# Fitting a nanobody to 4-carboxymuconolactone decarboxylase

How do you grip a surface where greasy side chains sit right beside charged and polar ones? That was the problem posed by this largely helical site on 4-carboxymuconolactone decarboxylase. A binder had to cover phenylalanines and leucines while still satisfying nearby polar groups, which are costly to strip of water. The structures and binding effects I describe were all predicted by computer, not measured at the bench.

Here was the target: MSTKPTAARDSFGAVAPKLAELSDEVLFGDVWERPQLSKRDRSLVTCAALIALGKPEQMNFHFPRAVENGVTREELIELVTHLAFYAGWPNAMSAVTKFKELFLAESESESE

And here was the starting nanobody: QVQLVESGGGLVQAGGSLRLSCAASGRDYIIYRLGWFRQAPGKERDIVAAIRVLIGRTYYADSVKGRFTISRDNAKNTVYLQMNSLKPEDTAVYYCNAELSEPPFGFKSSSWGQGTQVTVSS

Structure prediction before any mutation:
């Protein structure tokens, strides 16, 4: 590993130093860098898990990261659509709401 | 680890132009908004201009509309503020600001540069 992330240490390292170390060093610094799955596929799997577990706050990070890793915005909506039938409609709706918050502008109305 | 480095400030005559740059480093974060604030002596720090990164929507304070232009270079992860028709009341320290989220939990936070002085003389 040539570069290790430090975002977890910066965020919660004072409260949970070992968990932050594992997040930076192992999860993002090792597992995410392993070639057996592409970063695109890892993002799809991660987003699917977050949808299924009803975790829209973590989608704040993982939906845009998936786009950076090559998942299209249309593909994210298709993932949500697919998972409505496997992970439940309310979880899919929460994901649609987060997608709108992250990627859609209501600039003509100036509403927030 | 997100570090914001401003450049481009300085002394300029009224009516002149300056271009500020802010380079954002750090690959662990998702950046939602990049922008510029300014603070004149004895005053509050006020927003000048911003870009919503994920959708490309821009915002300008009324006092700078038509004179200032914010833009972004995705390849360099850099935001620019082109300041034309500068006035003495534009004199301030200009700060770069980023709104971002941190892995793995998506907590939102804000990061600031150290600031760059802009002085407009008459």
């Amino acid at each position: 590993m040539s570069t290790k992330p430090t975002a977890a240490r910066d965020s919660f390292g004072a409260v949970a130093p070992k968990l932050a170390e594992l997040s930076d060093e192992v999860l993002f610094g090792d597992v995410w860098e392993r070639p057996q799955l592409s970063k695109r596929d890892r993002s799809l799997v991660t987003c699917a898990a977050l949808i299924a577990l009803g975790k829209p706050e973590q989608m704040n990070f993982h939906f845009p990261r998936a786009v950076e890793n090559g998942v299209t915005r249309e593909e994210l909506i298709e993932l949500v659509t697919h998972l409505a039938f496997y992970a439940g409609w309310p979880n899919a709706m929460s994901a649609v709401t987060k997608f709108k918050e992250l990627f859609l502008a209501e600039s003509e109305s100036e509403s927030e | 680890q997100v570090q914001l480095v401003e450049s481009g400030g300085g002394l300029v005559q009224a009516g002149g132009s300056l271009r500020l740059s802010c380079a954002a480093s750090g690959r662990d974060y998702i950046i939602y908004r990049l922008g510029w604030f300014r603070q004149a002596p004895g005053k509050e720090r006020d927003i000048v201009a911003a870009i919503r990164v994920l959708i490309g929507r821009t915002y300008y304070a009324d006092s700078v509309k038509g004179r200032f232009t914010i833009s972004r270079d995705n390849a360099k992860n850099t935001v620019y503020l082109q300041m034309n028709s500068l006035k003495p009341e534009d004199t301030a320290v200009y700060y770069c600001n980023a709104e971002l989220s941190e892995p793995p939990f998506g907590f939102k936070s804000s990061s600031w540069g150290q600031g760059t002085q802009v002085t407009v003389s008459s």

Numbering runs sequentially along each chain, with no antibody scheme. The nanobody approached with all three binding loops, CDR1, CDR2 and CDR3. Each variant carried one mutation and was compared with the parent, meaning the best design up to that point.

## Isoleucine 55 to phenylalanine

We began in CDR2 with isoleucine 55 to phenylalanine, which was far inferior by the score. Ile55 had rested against the target's Phe103 and Ala105, whereas the variant could not be placed reliably at all. Perhaps the rigid ring was too large for that spot, but there were no trustworthy contacts to check. Isoleucine stayed.

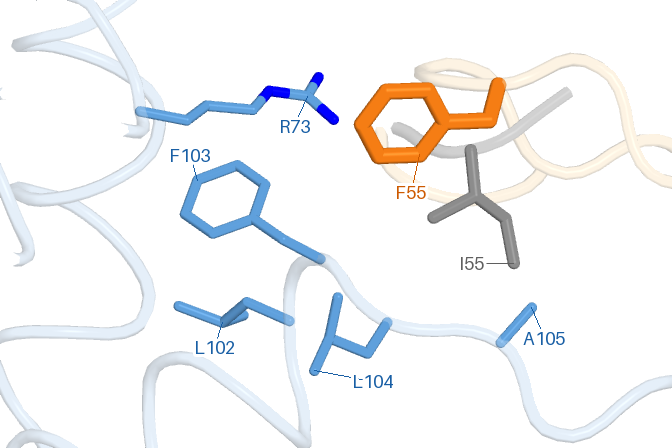
Isoleucine 55 to phenylalanine is overlaid on the parent's pose near target Leu102, Phe103 and Ala105, with the old side chain gray, the new one orange and target residues blue. The close-ups each come from a single predicted structure, whose polar contacts are dashed; the text follows the consensus of the predictions, so the two can differ.

## Phenylalanine 105 to tyrosine

In CDR3, phenylalanine 105 to tyrosine left the score about level. Both rings lay against the target's Phe12, and both residues made a backbone hydrogen bond to its Gln58. Tyrosine added a hydrogen bond to target Ser11, which may only have repaid the cost of taking its hydroxyl out of water. The parent was unchanged.

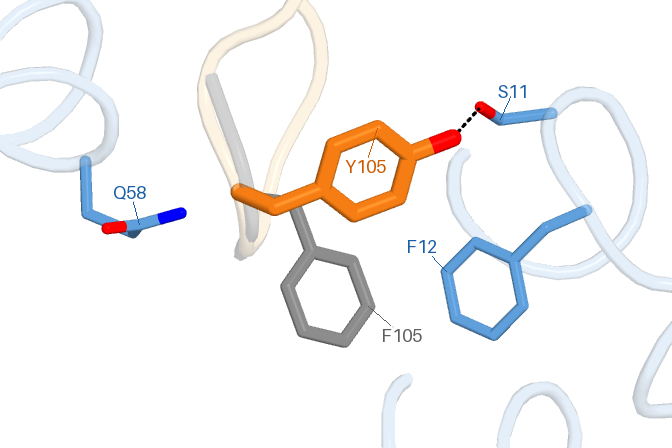
Phenylalanine 105 to tyrosine is shown with target Ser11, Phe12 and Gln58.

## Serine 110 to aspartate

Serine 110 to aspartate, also in CDR3, was superior by the score. Neither residue touched the target consistently, so the contacts did not explain the result. An effect on the loop's shape or charge was conceivable. This variant became the parent.

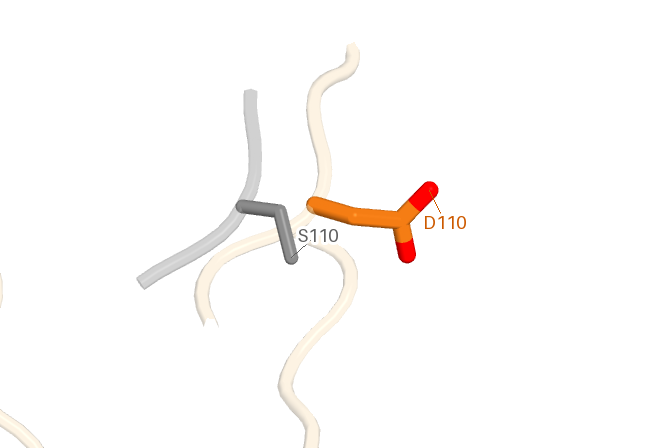
Serine 110 to aspartate is shown with no target residue close enough to draw.

## Tyrosine 32 to histidine

Over in CDR1, tyrosine 32 to histidine gave a superior score. Tyrosine had hydrogen-bonded to the backbone of target Asn60 and leaned on both Asn60 and Leu102. Histidine gave up Leu102 but kept both interactions with Asn60.

Now notice what happened nearby. The binder's Ser101 also settled against Asn60 and gained a hydrogen bond to its backbone. The smaller polar ring plausibly let the two loops share that residue. His32 was carried forward with Asp110.

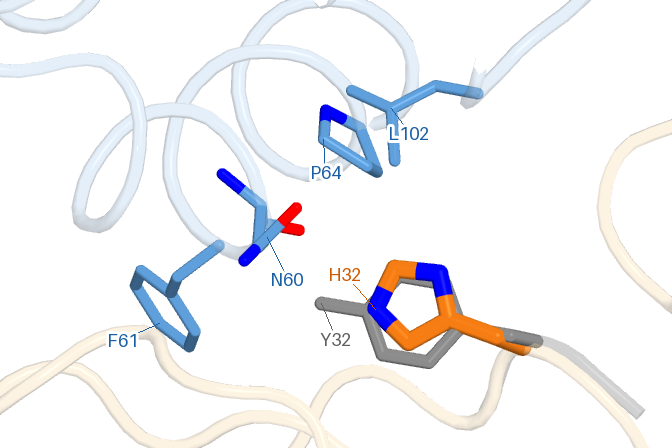
Tyrosine 32 to histidine is shown with target Asn60, Phe61, Pro64 and Leu102.

## Glutamate 99 to leucine

The score hardly moved for glutamate 99 to leucine, at the base of CDR3. Neither side chain had a lasting contact with the target, which may be why trading a charge for a hydrocarbon mattered so little. Glutamate remained.

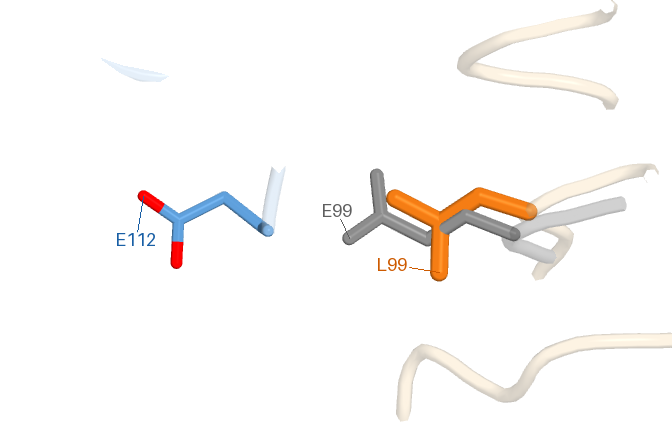
Glutamate 99 to leucine is shown with target Glu112.

## Proline 103 to glycine

Proline 103 to glycine, in CDR3, proved superior by the score. Proline had sat against the target's Ala7, Phe28 and Phe61, while glycine only grazed Phe28, Phe61 and His62. Other binder residues gained, however. Asp28 and Pro104 both reached target Phe28, and Arg27 formed a salt bridge with target Glu33.

Removing the ring probably gave the loops room, or backbone freedom, to settle differently. Gly103 joined Asp110 and His32 in the parent.

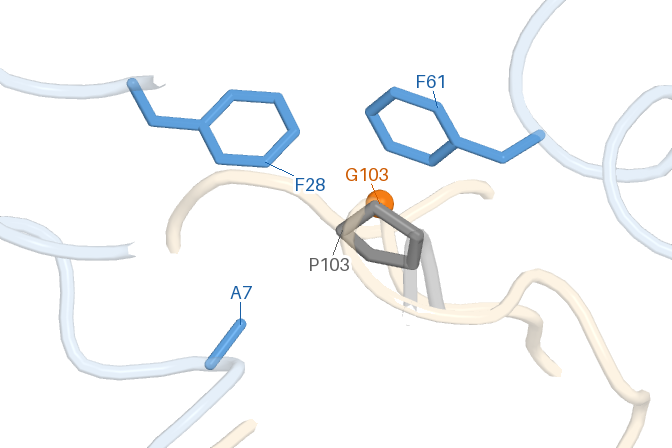
Proline 103 to glycine is shown with target Ala7, Phe28 and Phe61.

## Glycine 103 to leucine

At the same position, glycine 103 to leucine came out inferior by the score. Leucine pressed against the target's Phe28, Phe61 and His62, as you might expect of a greasy side chain among rings. But the binder's Asp28 lost target Phe28, and Arg27 lost both its hydrogen bond to the target's Thr3 backbone and its contact with Pro5. Filling this space apparently came at CDR1's expense, and glycine stayed.

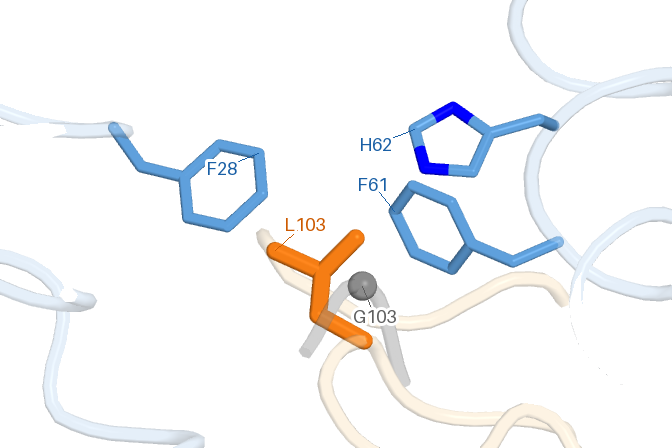
Glycine 103 to leucine is shown with target Phe28, Phe61 and His62.

## Serine 101 to aspartate

By the score, serine 101 to aspartate in CDR3 was far inferior. Serine had been hydrogen-bonded to the target's Asn60 backbone, but aspartate merely brushed Asn60 and Phe61. The binder also lost hydrogen bonds from His32 to Asn60, Arg52 to target Leu104, and Glu102 to target Ser11. New packing by Pro104 and Phe105 did not compensate.

A carboxylate cannot donate a hydrogen bond as a hydroxyl can, and its charge may have been unwelcome here. Serine was retained.

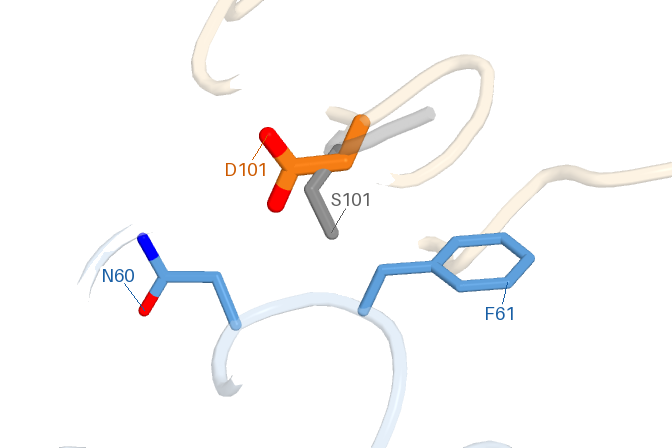
Serine 101 to aspartate is shown with target Asn60 and Phe61.

## Arginine 57 to glutamine

Arginine 57 to glutamine, in CDR2, roughly tied with the parent. Arginine had touched Ser111 near the end of the target chain. Glutamine instead lay against target Ala105 and hydrogen-bonded to the backbone of Glu106. One peripheral contact seemed about as useful as another, and the parent kept arginine.

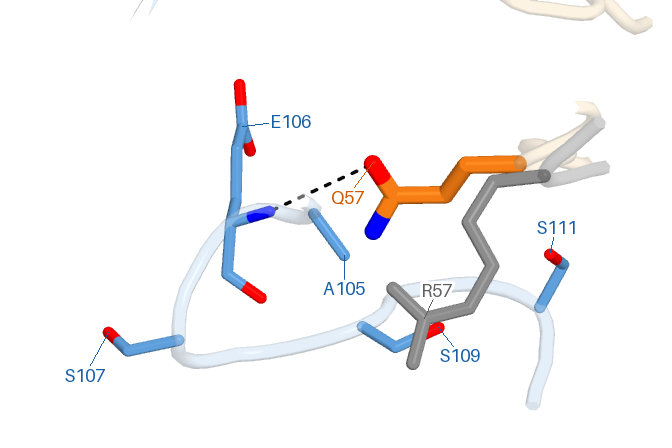
Arginine 57 to glutamine is shown with target Ala105, Glu106 and Ser111.

## Serine 101 to threonine

Serine 101 to threonine earned an inferior score. Threonine packed against the target's Asn60 and Phe61 but lacked serine's hydrogen bond to the Asn60 backbone. The bonds from the binder's His32 to Asn60 and Glu102 to Ser11 also went, as did Asp28's contact with target Phe28. The extra methyl group may have kept the hydroxyl from lining up. Serine stayed in place.

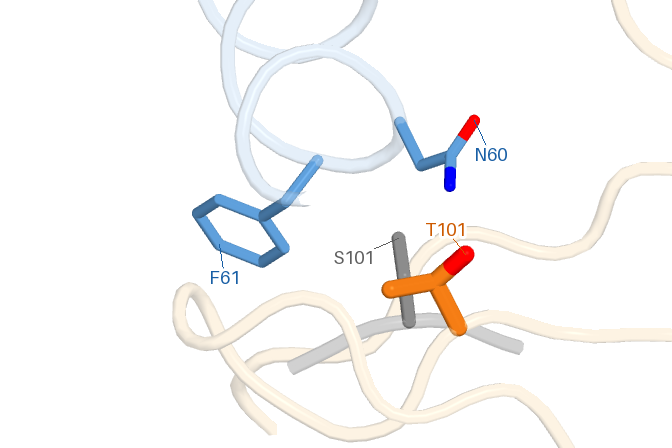
Serine 101 to threonine is shown with target Asn60 and Phe61.

## Phenylalanine 105 to tyrosine, on the newer parent

Repeated alongside His32, Gly103 and Asp110, phenylalanine 105 to tyrosine was inferior by the score. Tyrosine preserved the contacts with target Phe12 and Gln58, but this time made no hydrogen bond to Ser11. The binder's Pro104 lost target Ala7 and its Phe107 lost target Glu57, although Tyr29 gained a hydrogen bond to target Asp10.

The resettled loop perhaps accommodated the hydroxyl less well, a reminder that a mutation's effect can depend on its background. Phenylalanine was kept.

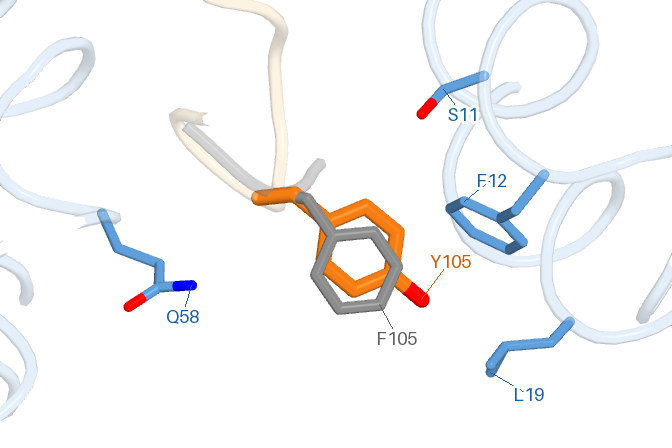
Phenylalanine 105 to tyrosine is shown with target Ser11, Phe12, Leu19 and Gln58.

## Phenylalanine 105 to proline

Phenylalanine 105 to proline scored as inferior to the parent. Proline still touched target Phe12 and kept the backbone hydrogen bond to Gln58. Elsewhere, the binder's Glu102 gained contact with target Ala7 while Pro104 lost it, and Arg52 lost its bond to the target's Leu104 backbone. A smaller ring that constrains the backbone may have shifted the loop. The parent stood.

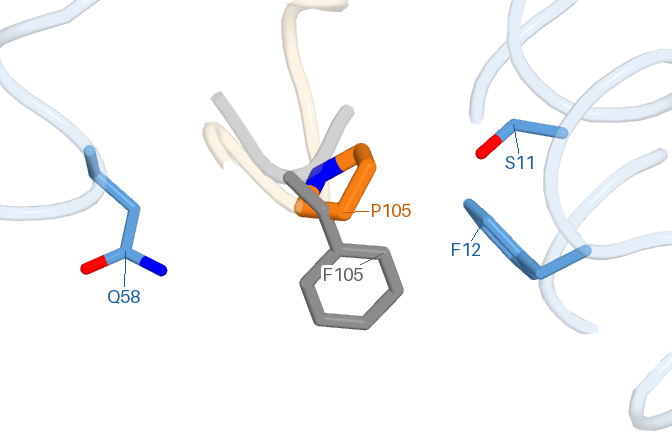
Phenylalanine 105 to proline is shown with target Ser11, Phe12 and Gln58.

## Serine 101 to leucine

For serine 101 to leucine, the score was far inferior. Where serine had fitted against target Asn60 and bonded to its backbone, this variant yielded no dependable binding arrangement. Leucine is bulkier and has no hydroxyl, and either could have been responsible. It was not adopted.

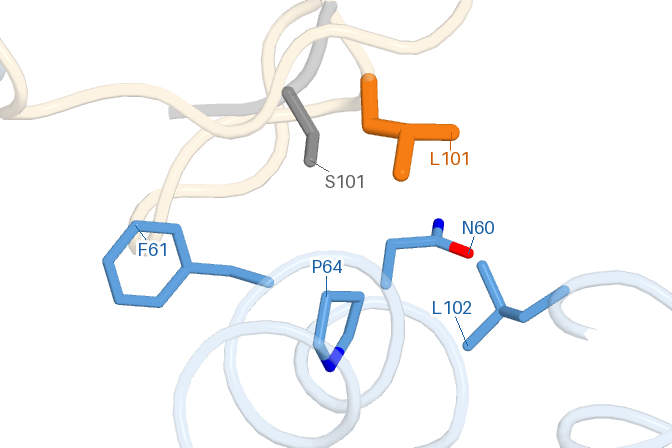
Serine 101 to leucine is shown with target Asn60, Phe61, Pro64 and Leu102.

## Histidine 32 to phenylalanine

Back in CDR1, histidine 32 to phenylalanine was far inferior by the score. The new ring touched target Asn60 and Leu102, much as tyrosine had, but could not hydrogen-bond to the Asn60 backbone. The binder's Ser101 lost its bond there too, Arg52 lost target Leu104, and Asp28 lost target Phe28. Only Pro104 gained, against target Phe61. Since tyrosine and histidine both made the bond, the missing polar group was the likely cause. Histidine stayed.

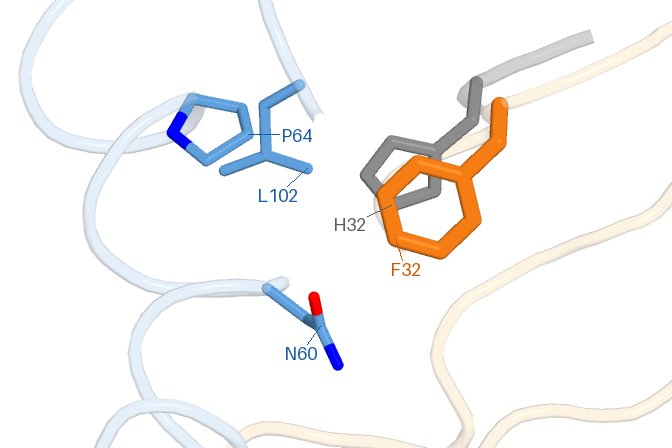
Histidine 32 to phenylalanine is shown with target Asn60, Pro64 and Leu102.

## Histidine 32 to leucine

A far inferior score followed from histidine 32 to leucine. Leucine gave up Asn60 altogether and only skimmed target Leu102. The binder's Arg27 lost its salt bridge to target Glu33, Asp28 lost target Phe28, and Arg52 lost target Leu104. New contacts, including an Arg52 salt bridge to target Glu108, did not make up for this. Again, a nonpolar side chain seemed unable to do this position's job, so His32 remained.

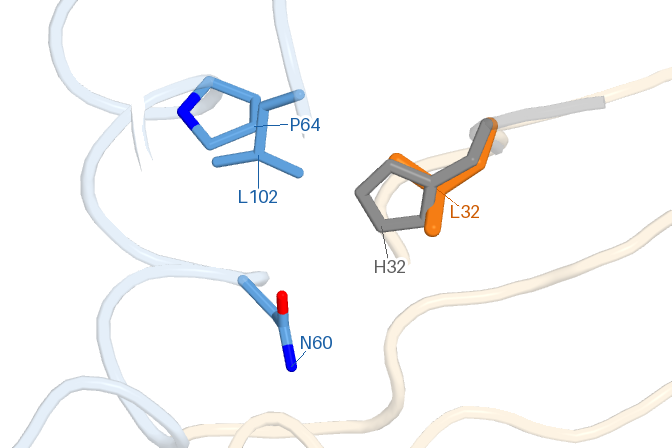
Histidine 32 to leucine is shown with target Asn60, Pro64 and Leu102.

## Serine 101 to glycine

Serine 101 to glycine ranked far inferior by the score. With serine's side chain gone from beside target Asn60, no convincing complex emerged. Crowding alone therefore could not account for every result at this position. The simplest reading was that it needed a small, correctly aimed hydroxyl, and serine was kept.

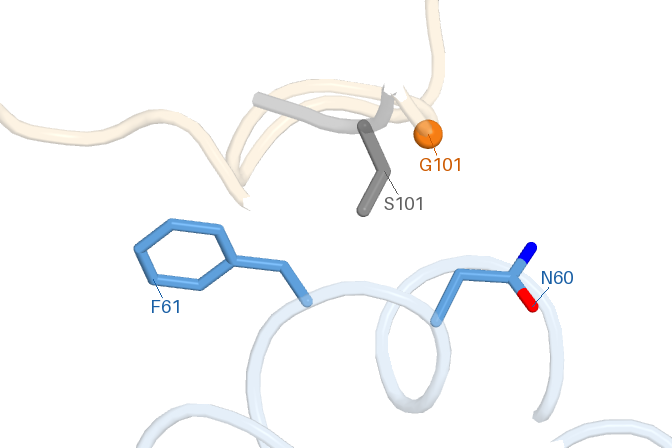
Serine 101 to glycine is shown with target Asn60 and Phe61.

## The resulting design

The best design carried tyrosine 32 to histidine, proline 103 to glycine and serine 110 to aspartate. It was far superior to the start by the score, and its interface was predicted with moderate confidence.

Here was its sequence: QVQLVESGGGLVQAGGSLRLSCAASGRDYIIHRLGWFRQAPGKERDIVAAIRVLIGRTYYADSVKGRFTISRDNAKNTVYLQMNSLKPEDTAVYYCNAELSEGPFGFKSDSWGQGTQVTVSS

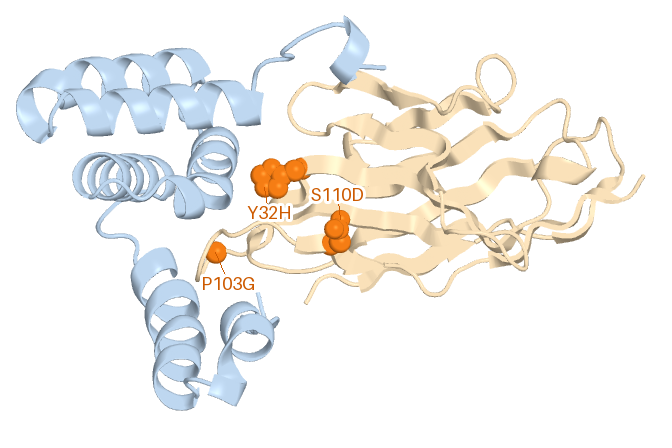
The whole final complex shows the target in pale blue and the binder in pale orange, with side chains that differ from the start as orange spheres.

## What this target wanted from a binder

Above all, the predictions favored satisfying the backbone of target Asn60. That meant a compact polar ring at binder position 32 and serine at 101, accompanied by the backbone of Gly106. Nonpolar residues at 32, and every tested replacement at 101, were the things to avoid.

Around that polar center, they favored hydrophobic packing of the right size: the binder's Ile55 against target Phe103 and Ala105, and its Phe105 against target Phe12. A phenyl ring at 55 fared much worse, and neither tyrosine nor proline helped at 105. The binder's Ile30, Leu54 and Pro104 added packing, and Arg27 and Lys108 supplied salt bridges, though none of these was varied.

Position 103 did best as glycine, apparently leaving its neighbors free to reach the target. Positions 57 and 99 tolerated the changes tried, and aspartate was favored at 110 for reasons the contacts did not reveal. Throughout, the predictions gave little reward for a new contact that came at the cost of those around it.